How can a small protein grip a surface where acidic, basic and oily side chains lie close together? That is the problem posed by this target, a peptidase inhibitor, and the candidate is a helical minibinder of 87 residues. All structures and binding effects here are computed estimates that only experiments could confirm.

Target sequence: MIEVGNIYEVTEAWTKIKGNPEICERMPIFKPGAKFKIVEVEENFGKADAIAIVDMATNEYYHIEDCPISDLVWCFFSHIEEKRGYITLVDM

Starting binder: MSKDERRFNRFRARFSFLSRRLEEREAAGENSPAAAAEDAYLTDQLLDLYDIVAAAVSSGDPENTPELRDLYDMILPVIERFLGPDN

Predicted complex (target, then binder):
């Protein structure tokens, strides 16, 4: 579940979405095996979007409004990426 | 910028991203498992955005602005073009 404090891992399935190469080039955290912690969520009518994360390998903080992909996307990940298996919960 | 304005800007960015990706997918004409997976993902994202914007427009919520209603009106034709009976 997309909640503050939860840690996710990006899966290999994510790289098979061909429309994401620009996002992956700008932010290495979108590579398979990368782990991130959710630190801020925006909820809209029961739907949660991760809008701030910390890279668990580097401790780098990213907010969706102040990151390399801020002009392309509205959030880092949501329940949709979790449902599709593009990210998976690894720690709570 | 207000919290409501930032939220609306994220809805607009989402719509712009999805519109571009769906147009690119249609133009490519690729018919493969990877392409089908991407279409399903983009469809999920578009319908999710539609549900959010439709609920906001219907709610009497302070962020139900003319700009949000314009966005709602822009989303509908894209849904029909890519998800309608003619696809």
């Amino acid at each position: 579940m997309i909640e503050v404090g939860n840690i996710y891992e990006v899966t290999e399935a994510w790289t098979k979405i061909k429309g994401n190469p620009e996002i992956c080039e700008r932010m290495p955290i979108f590579k398979p095996g990368a782990k991130f912690k959710i630190v801020e969520v925006e909820e809209n009518f029961g739907k949660a979007d991760a809008i701030a994360i910390v890279d668990m390998a580097t401790n780098e903080y990213y907010h969706i409004e102040d990151c390399p992909i801020s002009d392309l996307v509205w959030c880092f990940f949501s329940h949709i990426e979790e449902k599709r298996g593009y990210i998976t919960l690894v720690d709570m | 910028m207000s919290k409501d304005e930032r939220r609306f800007n994220r809805f607009r960015a989402r719509f712009s991203f999805l519109s571009r990706r769906l147009e690119e997918r249609e133009a490519a004409g690729e018919n493969s498992p990877a392409a089908a997976a991407e279409d399903a993902y983009l469809t999920d994202q578009l319908l999710d955005l539609y549900d959010i914007v439709a609920a906001a427009v219907s709610s009497g919520d302070p962020e139900n602005t003319p700009e949000l209603r314009d966005l709602y009106d822009m989303i509908l034709p894209v849904i029909e073009r890519f998800l309608g009976p003619d696809n």

Every mutation is in the binder. Each design is built on and compared with the current lead, initially the starting binder.

## Design 1

Problem: What do R21A+E30R do in helix 1 and the following loop?

Solution: Predicted binding is about the same, so the lead stays. R21 only grazes target G19, while E30 forms a salt bridge with target K18. Neither replacement keeps a steady contact, suggesting that both interactions are dispensable.

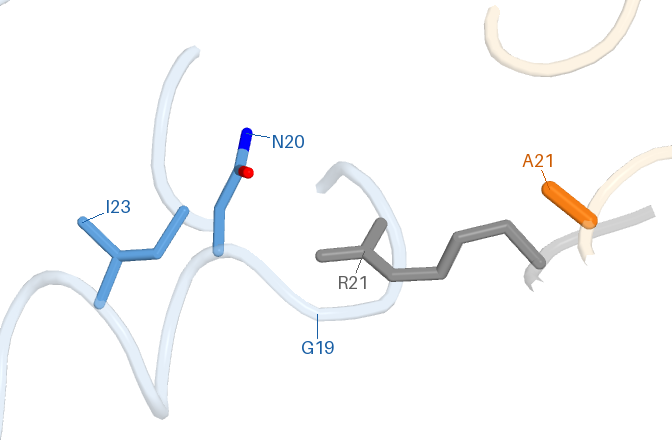
R21A near target G19, N20 and I23, with the old side chain gray, the new one orange and target residues blue. These views use one predicted model apiece and draw its polar contacts as dashes; a bond that most other predictions lack is treated as absent in the text.

## Design 2

Problem: How does R10Y+Y41L fare, changing helices 1 and 2?

Solution: It underperforms badly in silico and is dropped. In the lead, R10 pairs with target E42 and E65 and rests on W74; Y41 touches target I17, I80 and Y86 and hydrogen-bonds to E81. The variant has no reliable pose, and losing either the charge or the phenol could be responsible.

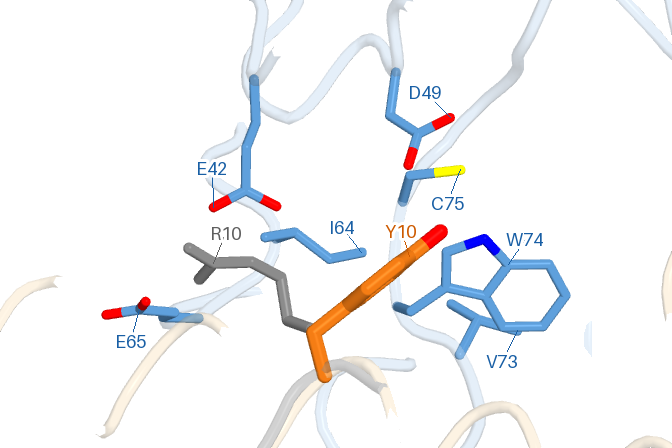
R10Y overlaid on the lead's pose, near target E42, E65 and W74.

## Design 3

Problem: What follows from D48S+D51P in helix 2?

Solution: The predicted effect is strongly negative, and the lead stands. Both aspartates form salt bridges with target K47, and D48 also touches target I80. The variant cannot be placed confidently. It removes both charges, and proline may also distort the helix.

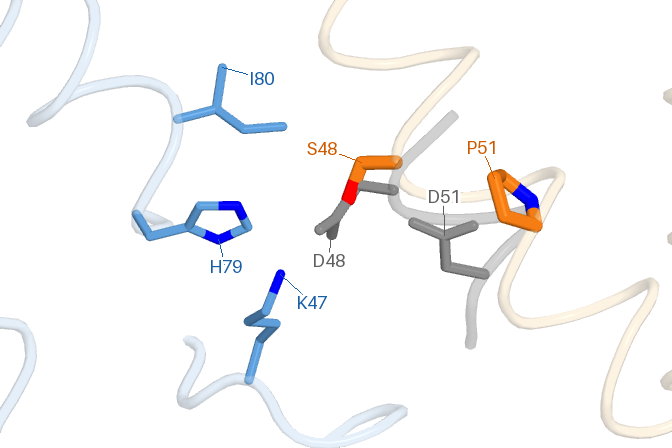
D48S+D51P with target K47, H79 and I80.

## Design 4

Problem: How does R10Q+A37H compare?

Solution: It is predicted to bind more weakly and is set aside. Q10 hydrogen-bonds to target E42, but arginine's two salt bridges and contact with target W74 disappear. H37 reaches target K16, where alanine only skims I17 and Y86. The lost positive charge probably outweighs that gain.

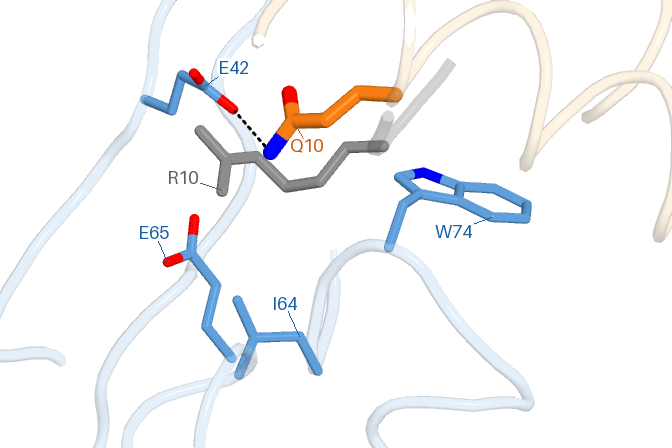
R10Q with target E42, I64, E65 and W74.

## Design 5

Problem: What happens with lysines at two positions, R6K+D51K?

Solution: They are predicted to impair binding and are not kept. K6 preserves the salt bridge to target E65, whereas K51 loses the one to target K47. Placing lysine near lysine is the likelier cause.

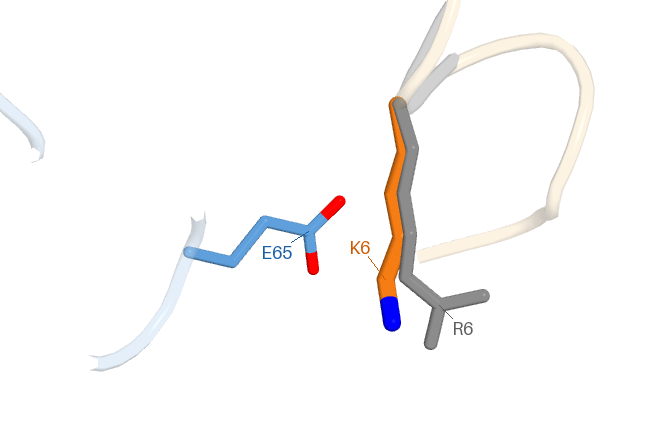
R6K with target E65.

## Design 6

Problem: What comes of R14L+R21Y in helix 1?

Solution: Predicted binding is far weaker, leaving the lead unchanged. R14 ordinarily lies against target W74, and R21 sits at the interface's edge. With no trustworthy pose for the variant, the contacts cannot explain the drop.

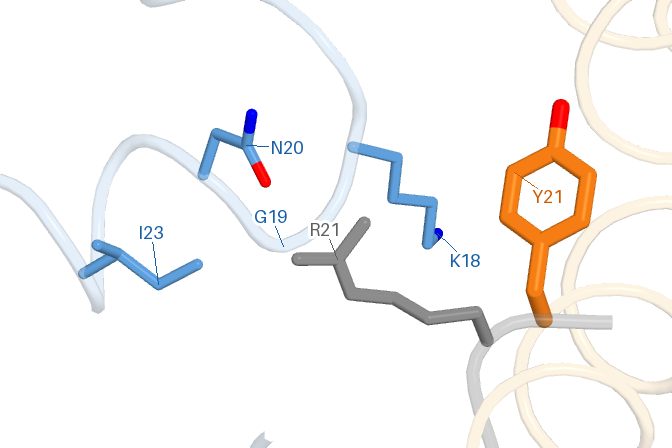
R21Y near target K18, G19, N20 and I23.

## Design 7

Problem: How does the binder respond to R7K+Y41L?

Solution: This design underperforms by a wide margin in silico and is discarded. R7's hydrogen bond to target N44 and Y41's broad contacts are both at stake, and no dependable pose emerges. Lysine keeps the charge, so suspicion falls more on leucine, which lacks tyrosine's ring and hydroxyl.

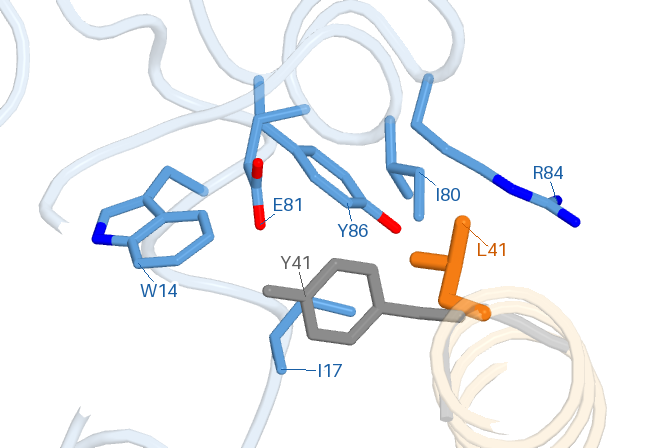
Y41L overlaid on the lead's pose, among target W14, I17, I80, E81, R84 and Y86.

## Design 8

Problem: What does reversing two charges with R10E+R14E do?

Solution: It is predicted to impair binding severely, so the lead remains. The variant's pose is uncertain, but glutamates replacing the arginines beside target W74 would face an acidic patch. Repulsion from target E42 and E65, R10's former partners, is plausible.

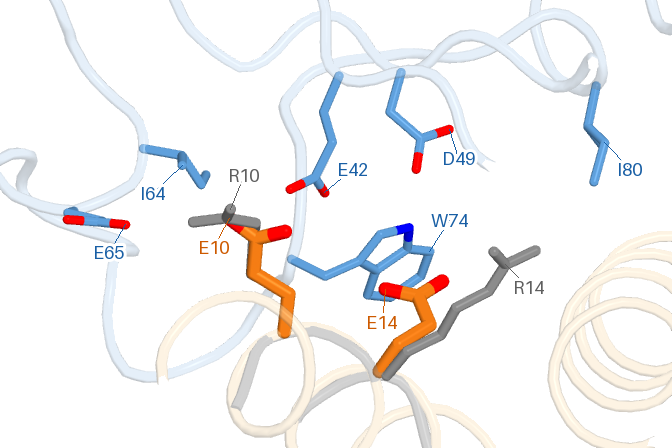
R10E+R14E overlaid on the lead's pose, near target E42, D49, E65 and W74.

## Design 9

Problem: What about two asparagines in helix 1, R14N+R20N?

Solution: The predicted effect is neutral, and the lead is retained. Like arginine, N14 touches target W74; it also reaches target V73 and hydrogen-bonds to the L72 backbone. Binder F11 gains contact with W74 while binder F17 and Q45 lose it, perhaps an even trade. Position 20 stays unengaged.

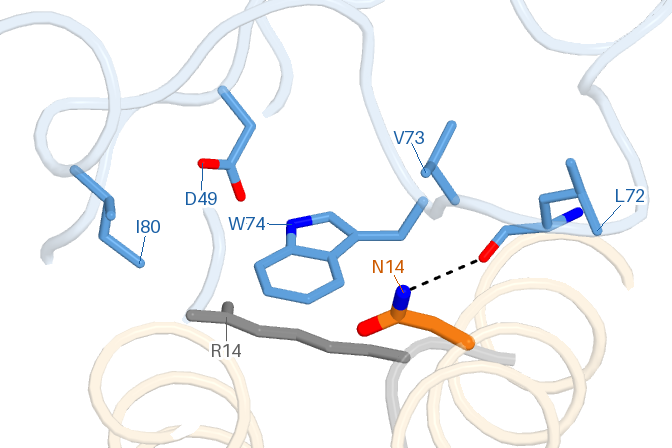
R14N with target L72, V73 and W74.

## Design 10

Problem: Do R14K+I75L, in helices 1 and 3, change anything?

Solution: The design ties in silico and is not adopted. K14 rests on target W74 as arginine does, consistent with their similar long, cationic side chains. Neither residue at binder position 75 steadily touches the target.

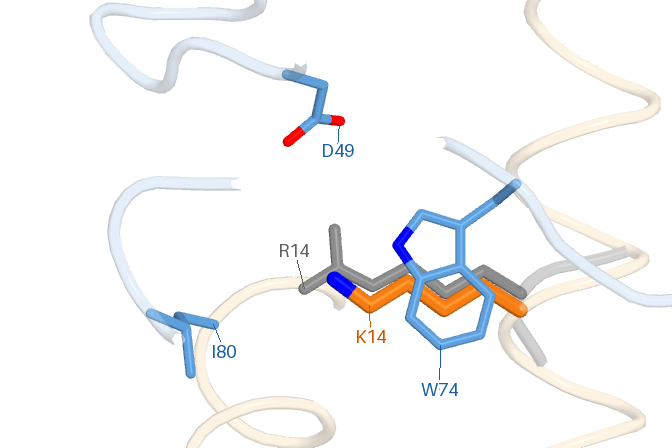
R14K with target D49, W74 and I80.

## Design 11

Problem: Where does E30L+D48T leave the binder?

Solution: It is predicted to bind much more weakly and is rejected. L30 gives up the salt bridge to target K18. T48 touches target W74 and I80 but loses K47, and the binder shifts. Since design 1 tolerates losing E30, the missing D48 charge is the stronger suspect.

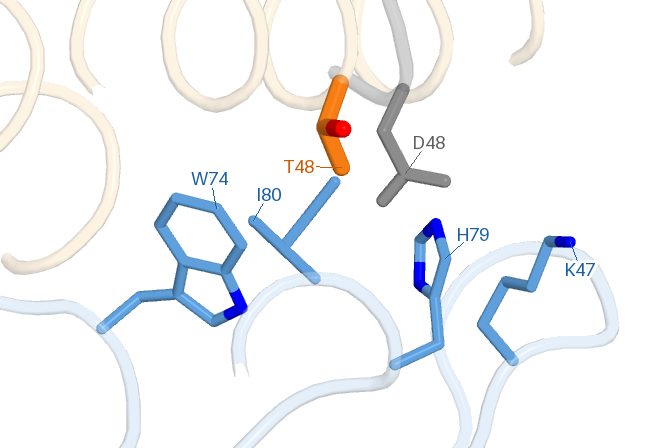
D48T with target K47, W74, H79 and I80.

## Design 12

Problem: What is the effect of R6Q+I52E?

Solution: The predicted effect is negative, and the lead holds. Q6 loses the salt bridge to target E65. Isoleucine at 52 lies against target N44 and K47; glutamate keeps only K47 and approaches the like-charged target D49. Either change could contribute.

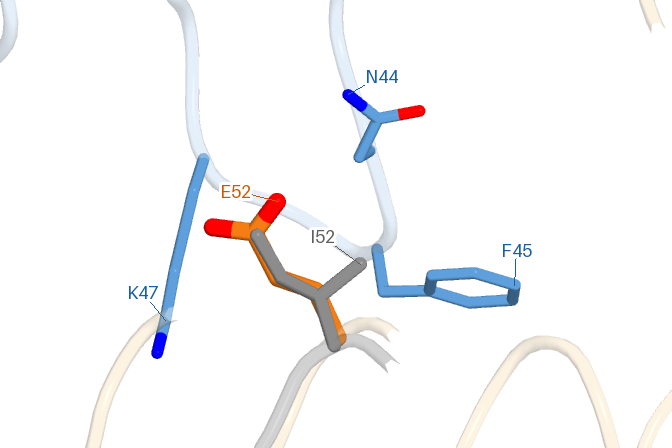
I52E with target N44, F45 and K47.

## Design 13

Problem: What do A34S+A37E do early in helix 2?

Solution: They are predicted to improve binding, and this design becomes the current lead. S34, like alanine, hardly reaches target K16. E37 turns a marginal position into one that touches target K16, forms a salt bridge with R84 and hydrogen-bonds to Y86, probably explaining the gain. Binder Y41 adds contacts with target W14 and R84, although binder A40 loses its backbone hydrogen bond to R84.

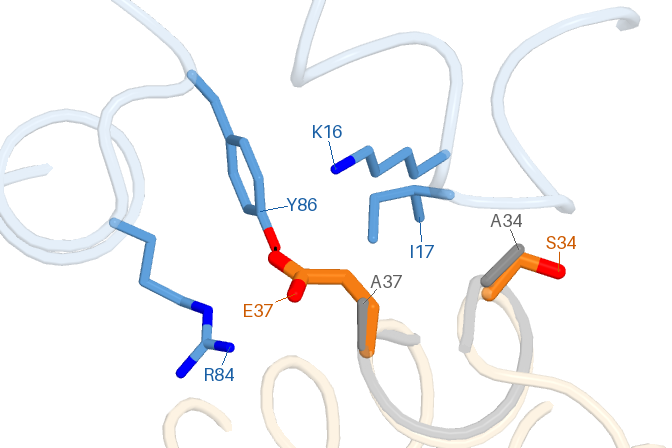
A37E+A34S with target K16, I17, R84 and Y86.

## Design 14

Problem: How do two phenylalanines, R7F+I52F, perform?

Solution: They underperform in silico and are left behind. F7 cannot make arginine's hydrogen bond to target N44 and only brushes E42. F52 keeps target N44 but trades K47 for F45. The new aromatic contact apparently fails to offset the losses.

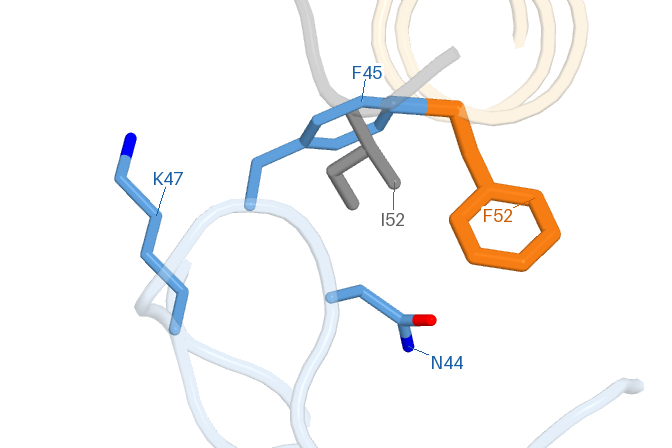
I52F with target N44, F45 and K47.

## Design 15

Problem: What results from F17Y+Y41L?

Solution: Binding is predicted to weaken, so design 13 remains the lead. Position 17 moves from target W74 to E22 and L72. Of tyrosine's many partners, L41 retains only target Y86, suggesting that leucine is too small here.

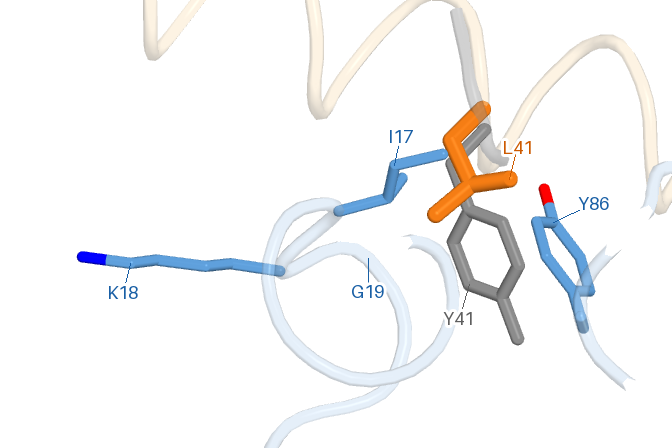
Y41L near target I17, K18, G19 and Y86, with the old binder overlaid on the new pose.

## Design 16

Problem: How do the neighboring mutations A40S+Y41L fare?

Solution: The pair is predicted to impair binding and is not carried forward. S40 hydrogen-bonds to target R84, which alanine scarcely contacts. L41, however, touches only target R84 and Y86 and loses the E81 hydrogen bond. Y41L is never tested alone, but every design containing it underperforms in silico.

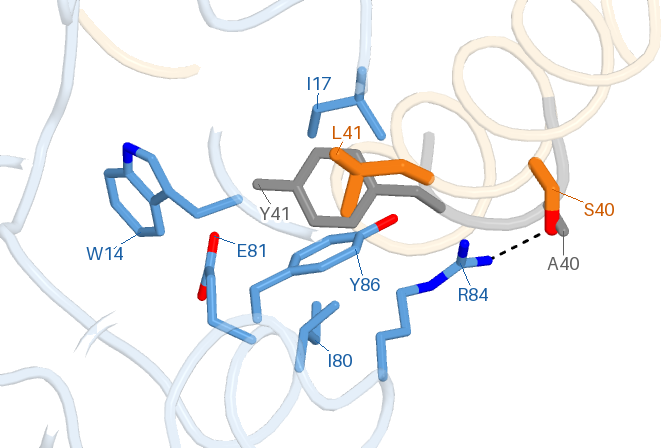
Y41L+A40S with target W14, I17, I80, E81, R84 and Y86.

## Design 17

Problem: What do A28S+A55R, in helices 1 and 2, bring?

Solution: The design outperforms the current lead in silico and replaces it. Position 28 makes no steady target contact before or after. R55, like alanine, lies against target F45, perhaps offering the ring more surface or a cation–π interaction. Binder I52 also gains F45, and binder D51 adds packing against target K47. Neither mutation is tested separately.

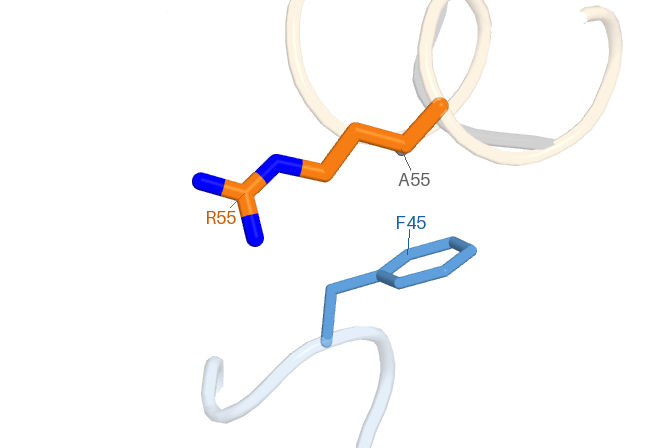
A55R with target F45.

## What the target wants

The best design carries A28S+A34S+A37E+A55R and is predicted to bind far more tightly than the start.

Final binder: MSKDERRFNRFRARFSFLSRRLEEREASGENSPSAAEEDAYLTDQLLDLYDIVARAVSSGDPENTPELRDLYDMILPVIERFLGPDN

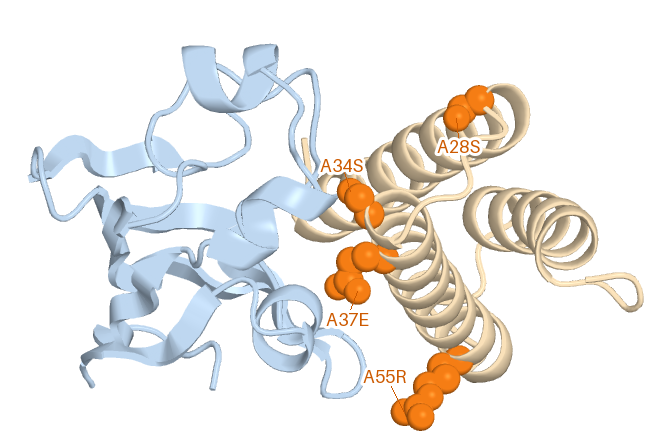
The final complex, with the target pale blue, the binder pale orange and mutated side chains as orange spheres.

The predictions favor matching charge patch by patch. On binder helix 1, R6 and R10 meet target E65, with R10 also pairing with E42, and R7 hydrogen-bonds to target N44. On helix 2, acids suit the target's bases: binder E37 meets R84, binder D44 meets K83 and R84, and binder D48 and D51 meet K47.

They also favor tyrosine at binder position 41, with a ring for broad packing and a hydroxyl for hydrogen bonding. Binder I52, R55 and A56 cover target F45, while binder R10, R14, F17 and Q45 surround target W74. Position 14 accepts lysine or asparagine as well.

Since mutations come in pairs, individual blame is inferred, but the predictions argue against leucine at 41, removing the charges at 10, 48 or 51, proline within helix 2, and acids facing the target's acidic patch.